# Tuning a minibinder against thiamine diphosphokinase

The starting design is a 65-residue, three-helix minibinder that sits against thiamine diphosphokinase from Gammaproteobacteria. All structures and effects on binding described here are computed, not measured.

Target sequence: MTHSSAILLLPGTLVMTERIAHFIKDRALVIAVDGGIEHAKTLNMTPDLWIGDFDSSSRDDQTFYHSIPHIVHPREKSEVDTELAISEAIRRGFNSIIMLGGMGGRLDHQMALLMLPLQYLTTHFIYSDGIQFLETLTDVPHTFPAQKGDLISILPLQNLTGVTLAGTKWPLQDADLNAGFGLSISNEAEETAIEASCQAGRGWLYHAPPPKTVA

Starting design: MDEILAFLAREFERAGNSRQARLMIRQLREAARGKGMSRRDRIEFIRFSVQVLRHEQARQRRRRR

A model of the two together, with the target as the first chain:
């Protein structure tokens, strides 16, 4: 079964990149959360739903987004709006959720997003600001584009069994990785496509271009 | 630091016979003999190997209960 993804546009920094284009091309649902609506123009999307305080939007945003169905929720509960968006995507049958934005600001909110795979055991999550990506490991091999030299890491949230990582300088083949060591398993892309899977347990695959350095 | 690579290969041998451990032993022995790895790649491979070794050692402790 080909997976269709739901995209959540969250408040926070987001950069349009070719890497984002790869992950969003097969989407079937777009939900904007609060000020995350501002990303819709950047990504050339029309959200299917907007959850949050509509009255706080700029006049230009209000004109552009007037026709979008709304679920209006008071701003003092912004974490509730993100949870409402996740619940709505799941209710509509999506098991793949791409969260764009949500980085920066309060650390406890970012931490809550990082822990979602422990609450939604069958949902595939991607979390990105357009430059850095976190993608849940599943028992179905997933391939994503990379460039030689990209940073690749695995971050267990639970003990992982049967981890496979291919296309990197140092592959993993049926590896067991323990949660709670405080250590990620750091690697680097060797090929232009990276494939990853995990037989059991929840964890993140991190990938990003290397930081630029001044000579 | 061929000596460090050889030491790590022996540590993986003690950690067990998992598929990952056998892969690491092969790669570490090749790196210890080969000349095609840059100094930077050698350092990063040692770091990767230490990280994997800690997980393999924890796996060994759990299996021997």
């Amino acid at each position: 079964m080909t997976h269709s993804s739901a995209i959540l546009l969250l408040p926070g920094t987001l950069v349009m990149t070719e890497r984002i284009a790869h992950f969003i091309k097969d989407r079937a649902l777009v939900i904007a959360v609060d000020g995350g609506i501002e990303h819709a123009k950047t990504l050339n999307m029309t959200p299917d739903l907007w959850i949050g305080d509509f009255d706080s939007s700029s006049r230009d945003d209000q004109t552009f987004y007037h026709s979008i169905p709304h679920i209006v929720h008071p701003r003092e509960k912004s974490e509730v709006d993100t949870e409402l968006a996740i619940s709505e995507a799941i209710r509509r049958g999506f098991n793949s959720i791409i969260m764009l934005g949500g980085m920066g600001g309060r650390l406890d909110h970012q931490m809550a997003l990082l822990m979602l795979p422990l609450q939604y055991l069958t949902t595939h999550f991607i979390y990105s600001d357009g430059i850095q990506f976190l993608e849940t490991l599943t028992d179905v091999p997933h391939t994503f584009p990379a460039q030689k030299g990209d940073l690749i890491s695995i971050l267990p949230l639970q003990n992982l069994t049967g981890v496979t990582l291919a296309g990197t300088k140092w592959p993993l083949q049926d590896a067991d990785l323990n949660a709670g060591f405080g250590l990620s398993i750091s690697n680097e892309a060797e090929e232009t496509a990276i494939e990853a899977s995990c037989q059991a347990g929840r964890g993140w695959l991190y990938h990003a271009p290397p930081p630029k350095t001044v000579a | 630091m061929d000596e460090i690579l050889a030491f790590l290969a022996r540590e993986f041998e003690r950690a067990g016979n998992s598929r990952q451990a056998r892969l690491m032993i092969r790669q570490l022995r090749e790196a210890a003999r080969g000349k095609g790895m840059s100094r930077r790649d050698r350092i990063e491979f040692i770091r990767f190997s230490v990280q994997v070794l800690r997980h393999e050692q924890a796996r060994q402790r759990r299996r021997r209960r």

On binder helix 2, Q20 hydrogen-bonds to the backbone of target P171 and Q173, flanked by R19 and L23. Helix 3 lays E44, F45 and F48 against target W170, while its Q51 and H55 hydrogen-bond to more target backbone. Salt bridges join binder D41 to target K169 and binder R59 to target D176.

Each mutant is built on the current lead, the best design so far, and compared with it. Residues belong to the binder unless labelled as the target's.

## 1. E44Q and H55Q

How does predicted affinity compare after E44Q and H55Q?

Result: Predicted affinity is roughly unchanged, so the starting design stays the current lead.

Q44 still touches target W170 and removes a negative charge near target E188. Q55 keeps histidine's hydrogen bond to the backbone of target N178 but loses target I185. Glutamine appears to cover most of both jobs.

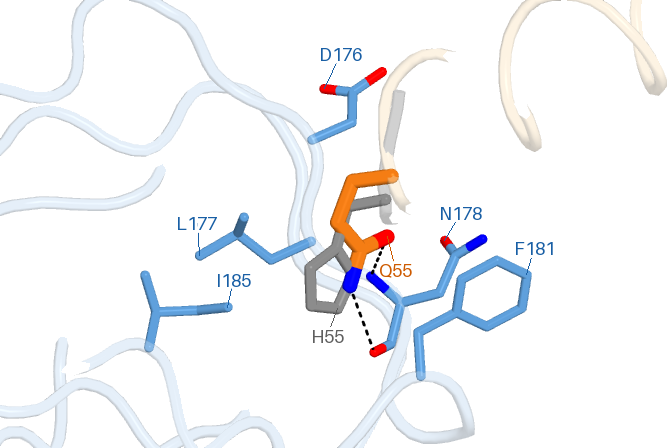
H55Q near target L177, N178 and F181, with the old side chain gray, the new one orange and target residues blue. Each close-up shows one of several predicted models, with close polar atoms joined by dashes; a bond that most other predictions lack is treated as absent in the text.

## 2. F45L and R54P

Do F45L and R54P disrupt the modelled association?

Result: No, they are predicted to promote it, and this mutant becomes the current lead.

The smaller L45 still rests on target W170. P54 settles against target F181, which arginine only grazed. Elsewhere, M37 reaches target W170, and R59 gains a salt bridge and a backbone hydrogen bond with target D174. Proline can bend a helix, so helix 3 may sit differently, but neither change is tested alone.

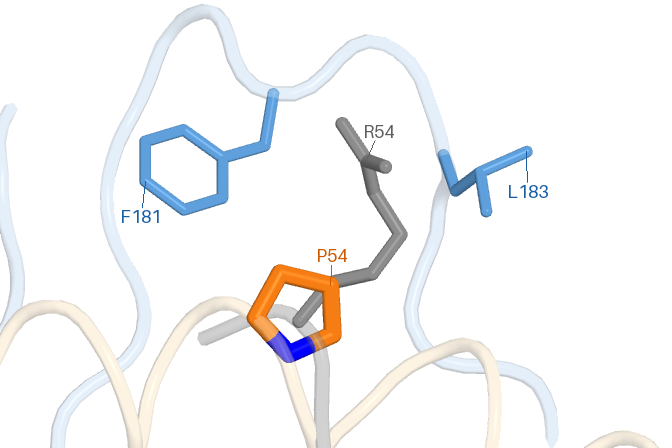
R54P beside target F181 and L183.

## 3. L23N and A58R

Is the mutant with L23N and A58R worth making for tighter binding?

Result: No, it is predicted to bind worse.

N23 trades leucine's nonpolar contact with target P171 for a hydrogen bond to its backbone, and Q20 loses its own bond there. The polar side chains may be competing. R58, like alanine, hardly reaches the target.

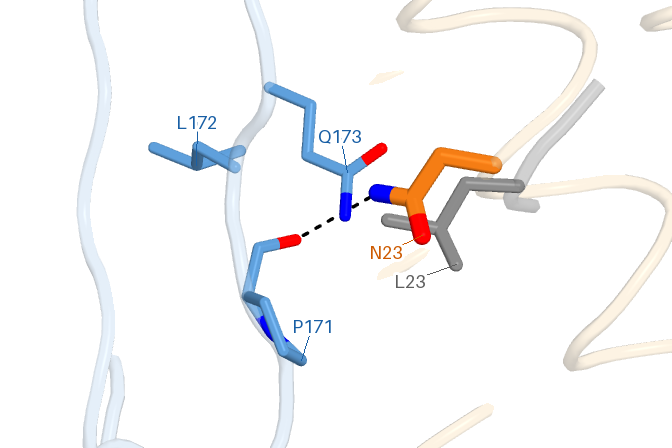
L23N beside target P171, L172 and Q173.

## 4. Q20I, Q51Y and P54W

Are Q20I, Q51Y and P54W likely to hurt the interaction?

Result: Yes, they are predicted to hurt it badly.

The mutant cannot be placed reliably, so its contacts are unknown. In the current lead, Q20 and Q51 both hydrogen-bond to target backbone. Isoleucine's side chain cannot do that and tyrosine has a very different shape, which may explain the loss.

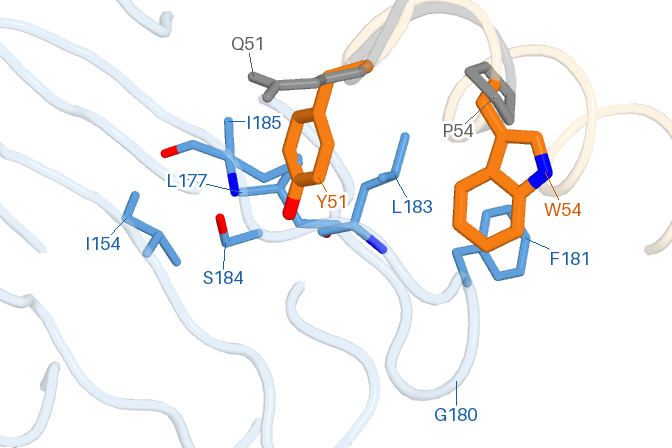
Q51Y and P54W laid onto the earlier design's pose, near target F181, L183, S184 and I185.

## 5. Q27L and P54W

With Q27L and P54W, does the binder gain or lose predicted affinity?

Result: It loses predicted affinity.

L27 gives up a faint contact around target W170. W54 covers target F181 and L183, and H55 and R62 gain hydrogen bonds to target N178. However, R40 loses its salt bridge to target E188, and R59 its bond to the backbone of target D174. The new contacts may come at the expense of the fit elsewhere.

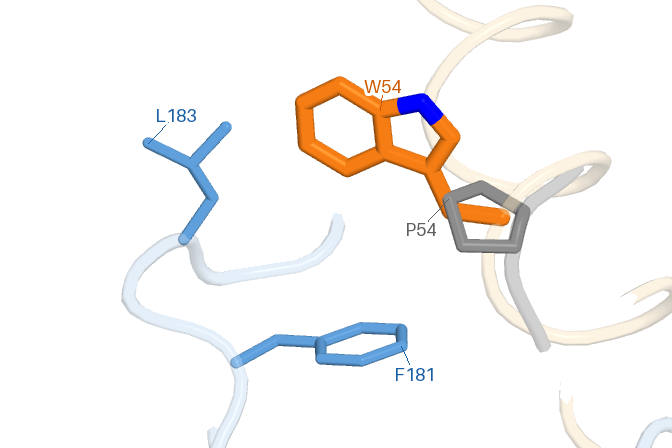
P54W beside target F181 and L183.

## 6. M37Y, F48V and R59Y

With M37Y, F48V and R59Y, would the binder hold the target more tightly or less?

Result: Far less tightly, the prediction says.

No dependable bound arrangement emerges. Valine probably cannot span target W170, L172 and I185 as F48 does, and tyrosine lacks the charge that pairs R59 with target D174 and D176. The bulky ring at position 37 could also contribute.

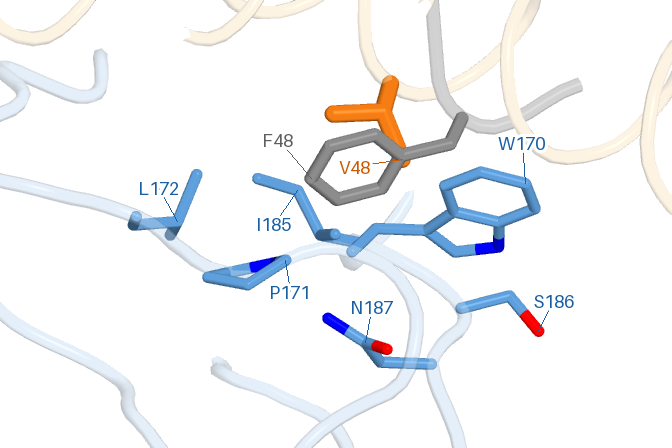
F48V among target W170, L172 and I185.

## 7. Q51N, H55T and A58F

Imagine the current lead with Q51N, H55T and A58F: how would its affinity compare?

Result: It is predicted to be lower.

N51 loses the hydrogen bond to the backbone of target S186, plausibly because it is a carbon shorter than glutamine. T55 shifts its backbone bond from target N178 to target D176, and positions 54 and 55 both leave target F181. F58 finds no lasting partner.

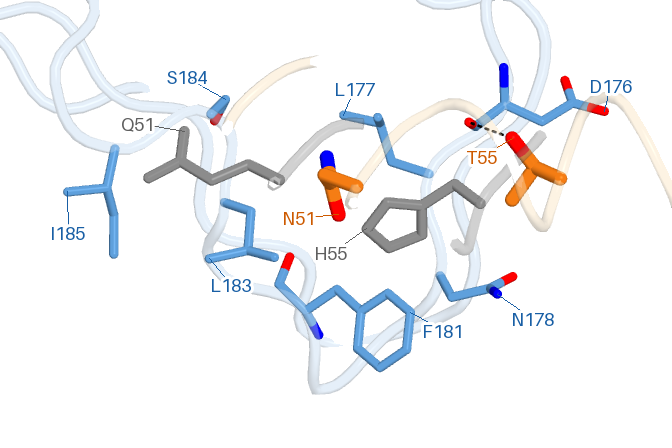
H55T and Q51N near target D176, N178, F181 and I185.

## 8. L23R and A58Q

Do L23R and A58Q disrupt association with the target?

Result: Yes, the modelled association is weaker.

R23 hydrogen-bonds to target Q173 and Q58 meets target F181, but Q20 loses its bond to target P171 and R40 its bridge to target E188. As in mutant 3, a polar residue at 23 accompanies a disturbed Q20, suggesting that leucine helps hold helix 2 in place.

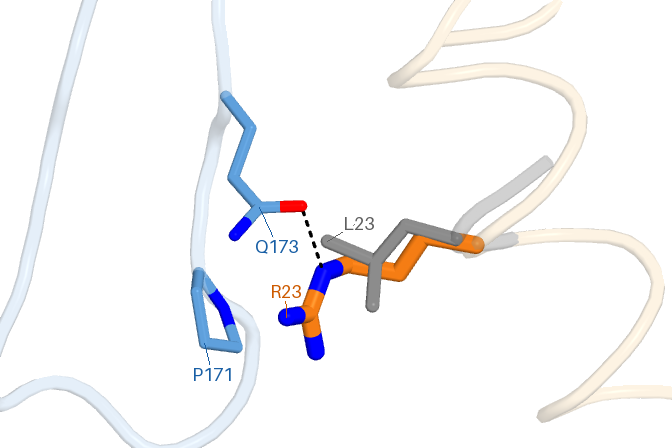
L23R beside target P171 and Q173.

## 9. R19K, L23W and F48Q

If tighter binding is the goal, are R19K, L23W and F48Q worth making?

Result: No, this mutant is expected to bind far worse.

Its position on the target is uncertain. F48Q puts a polar amide where a ring met the hydrophobic target W170, L172 and I185, and tryptophan at 23 may crowd target P171. Either could be costly.

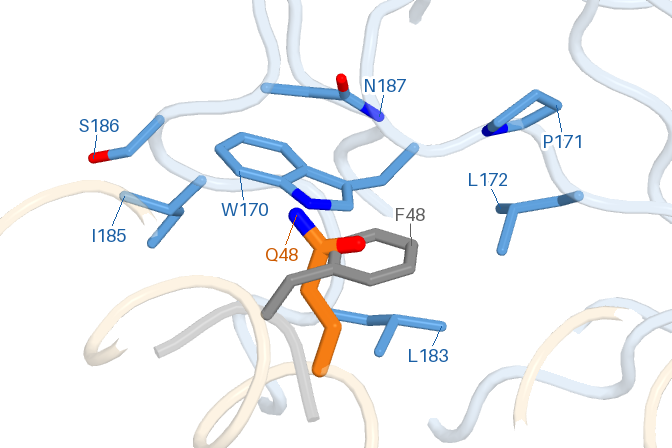
F48Q among target W170, L172 and I185.

## 10. Q20Y and L45R

Should we expect Q20Y and L45R to hurt the interaction?

Result: Yes, the predicted damage is large.

With no trustworthy complex to inspect, the old contacts are the only guide. Tyrosine probably cannot reproduce Q20's fit against the target backbone. Arginine could stack on target W170, but it brings a positive charge toward the neighboring target K169.

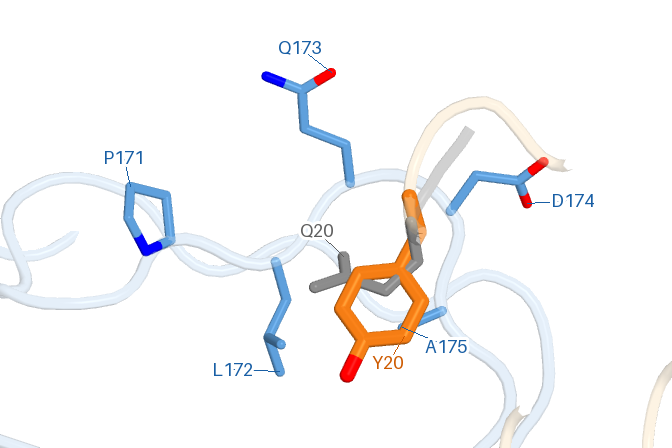
Q20Y beside target P171, L172, Q173 and A175.

## 11. Q20L, D41P and R59E

Do Q20L, D41P and R59E bring a gain or a loss of affinity?

Result: They bring a large predicted loss.

The mutant has no convincing placement, and each change takes away a polar group the current lead uses. Leucine lacks Q20's amide, proline cannot form D41's bridge to target K169, and E59 would face the like charges of target D174 and D176.

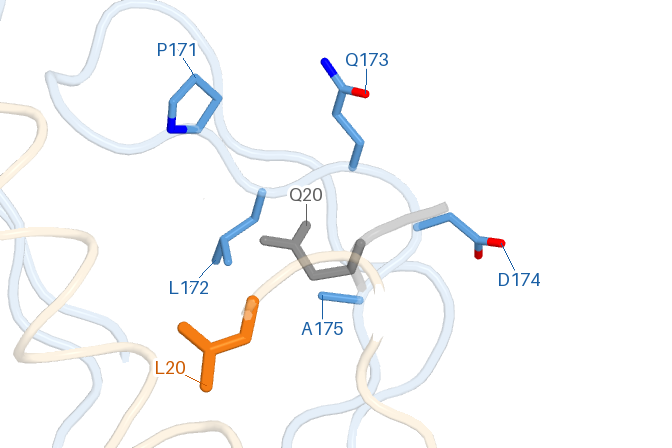
Q20L laid onto the earlier design's pose, beside target P171, L172 and Q173.

## 12. I4T, E44D and A58E

Would I4T, E44D and A58E make this a worse binder or a better one?

Result: A better one by prediction, and it becomes the current lead.

E58 lies against target F181, which alanine only brushed. D44 keeps the same relationships as E44, bridging to target K169 and touching target W170 near target E188. Position 4 stays off the interface. The added reach at 58 may help, but the contacts do not settle which change matters.

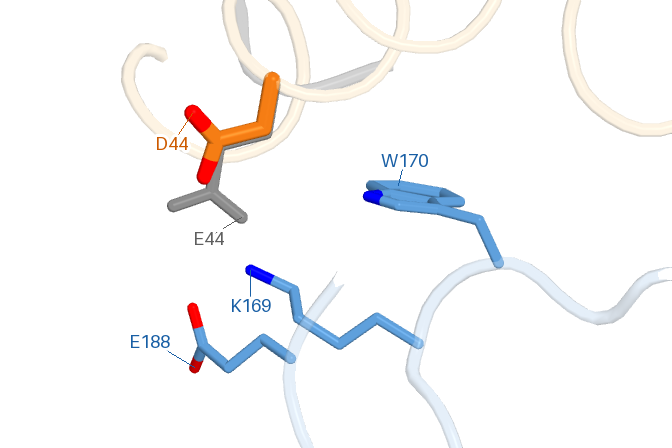
E44D among target K169, W170 and E188.

## 13. R19K and Q57I

How does affinity compare if only R19K and Q57I are added?

Result: Predicted affinity is comparable, and the current lead stays.

K19 remains against target Q173 without arginine's hydrogen bond, and position 57 has no stable contact either way. That bond seems to be worth little.

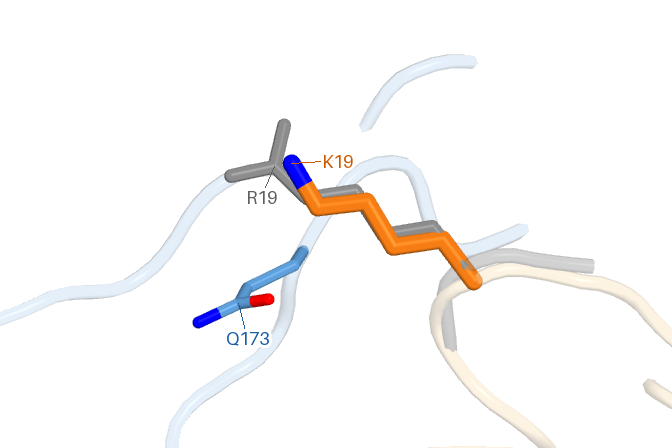
R19K beside target Q173.

## 14. M37F and E58D

Do M37F and E58D interfere with association?

Result: Yes, they are predicted to weaken it.

F37 keeps the contact with target W170. D58 stays on target F181 and adds a hydrogen bond to target N178, while H55 loses touch with target D176. These small shifts do not clearly explain the decline.

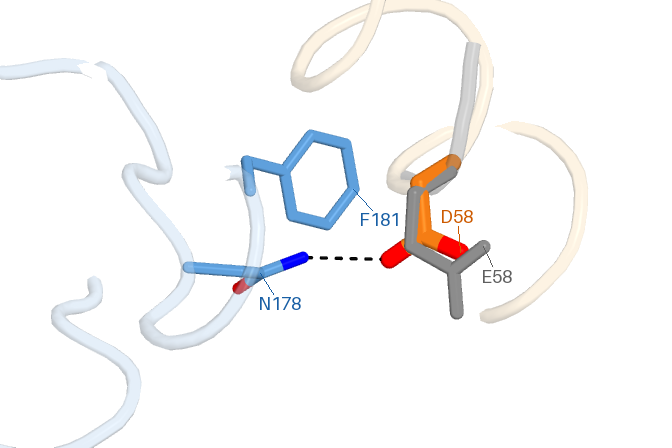
E58D beside target N178 and F181.

## 15. R19K, R40N and E58D

Is a mutant with R19K, R40N and E58D worth synthesizing?

Result: No, its computed binding is worse.

K19 drops its hydrogen bond to target Q173, and N40 loses the bridge to target E188. D58 bonds to target N178 but leaves target F181, and H55 again loses target D176. Both mutants with E58D fall behind, which casts suspicion on the shorter acid without isolating it.

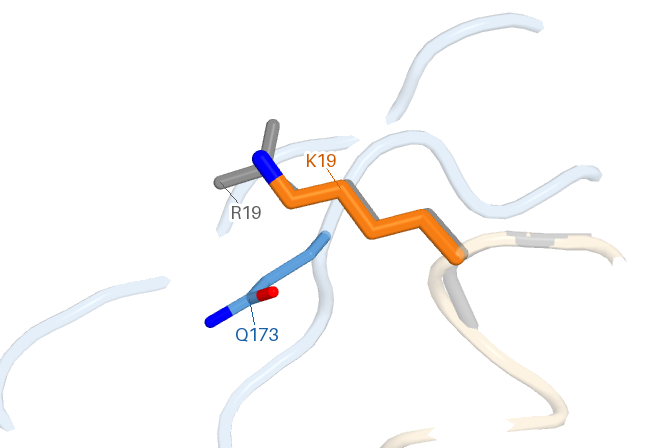
R19K next to target Q173.

## 16. Q27R, D44E and P54R

Is the interaction likely to suffer from Q27R, D44E and P54R?

Result: Yes, it is predicted to suffer greatly.

R27 moves onto target P171, while Q20 and L23 both lose their hold on that residue, so arginine may be displacing them. E44 keeps the same partners as D44, and R54 still touches target F181, though any helix shaping by proline would be gone.

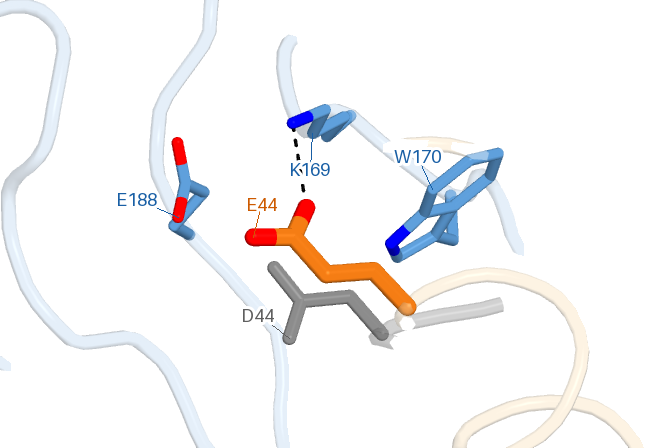
D44E among target K169, W170 and E188.

## 17. L23I, D44R and P54Q

Does affinity rise or fall with L23I, D44R and P54Q?

Result: Predicted affinity falls sharply.

I23 loses target P171. R44 gains a bridge to target E188 but turns attraction to target K169 into repulsion. Q54 stays on target F181, while M37 leaves target W170 and H55 leaves target D176. Every mutant replacing P54 has fared worse, though always alongside other changes.

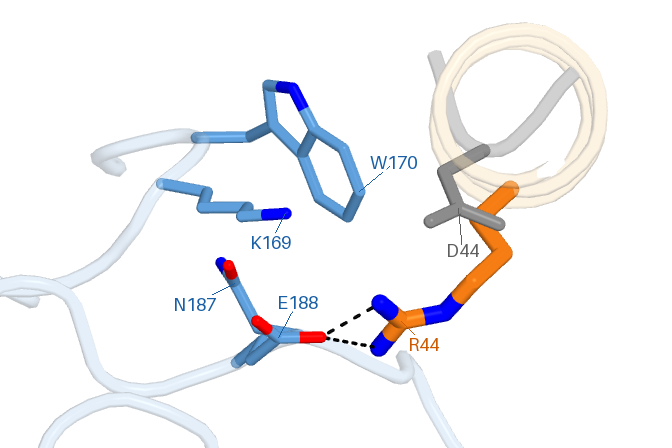
D44R among target K169, W170 and E188.

## 18. R19K, R40E and Q57I

Would R19K, R40E and Q57I loosen the binder's grip on the target or tighten it?

Result: They are predicted to tighten it, and this mutant becomes the current lead.

R19K and Q57I together were neutral in mutant 13, so R40E makes the difference in this background. R40 bridged to target E188 but sat near the positive target K169. E40 has no steady contact, so it may help by replacing that repulsion with a longer-range attraction, which N40 could not offer. Nearby, D41 closes against target K169, D44 hydrogen-bonds to target W170, and R47 bonds to the backbone of target S186.

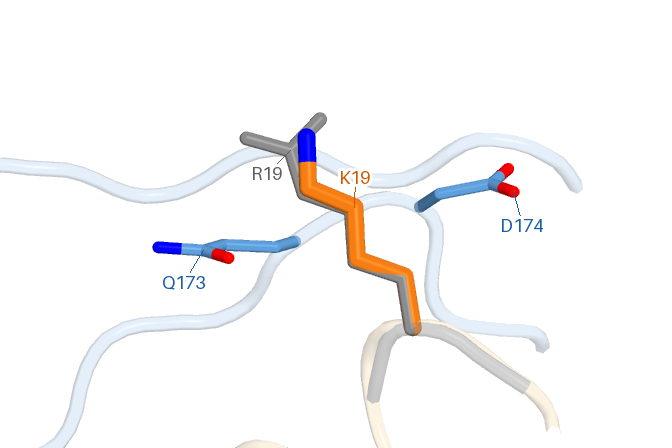
R19K beside target Q173 and D174.

## What this target wants

Mutant 18 is the best design overall, predicted to bind far better than the start. It carries I4T, R19K, R40E, E44D, F45L, R54P, Q57I and A58E.

Final design: MDETLAFLAREFERAGNSKQARLMIRQLREAARGKGMSREDRIDLIRFSVQVLPHEIERQRRRRR

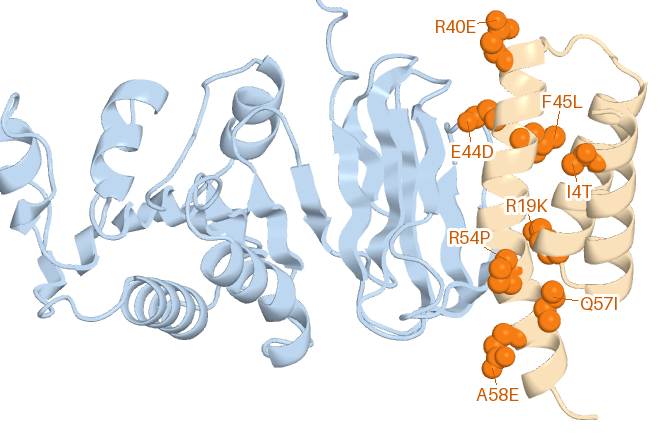
The final complex, with the target pale blue, the binder pale orange and side chains that differ from the start as orange spheres.

The predictions favor side chains that reach exposed target backbone: Q20 at target P171 and Q173, R47 and Q51 at target S186, and H55 at target N178. They also favor nonpolar cover, with M37, L45 and F48 around target W170, L23 on target P171, and P54 beside E58 on target F181.

The preferred charges differ across the site. Acids at 40, 41 and 44 suit the region around target K169, while R59 pairs with target D174 and D176, and R63 with the latter.

Most changes were tested in groups, so the warnings are inferences. The predictions disfavor replacing Q20, L23, F48, Q51 or P54, removing the charge at 59, shortening E58, or placing arginine at 27, 44 or 45. A new contact often fails to help when established ones are lost along with it.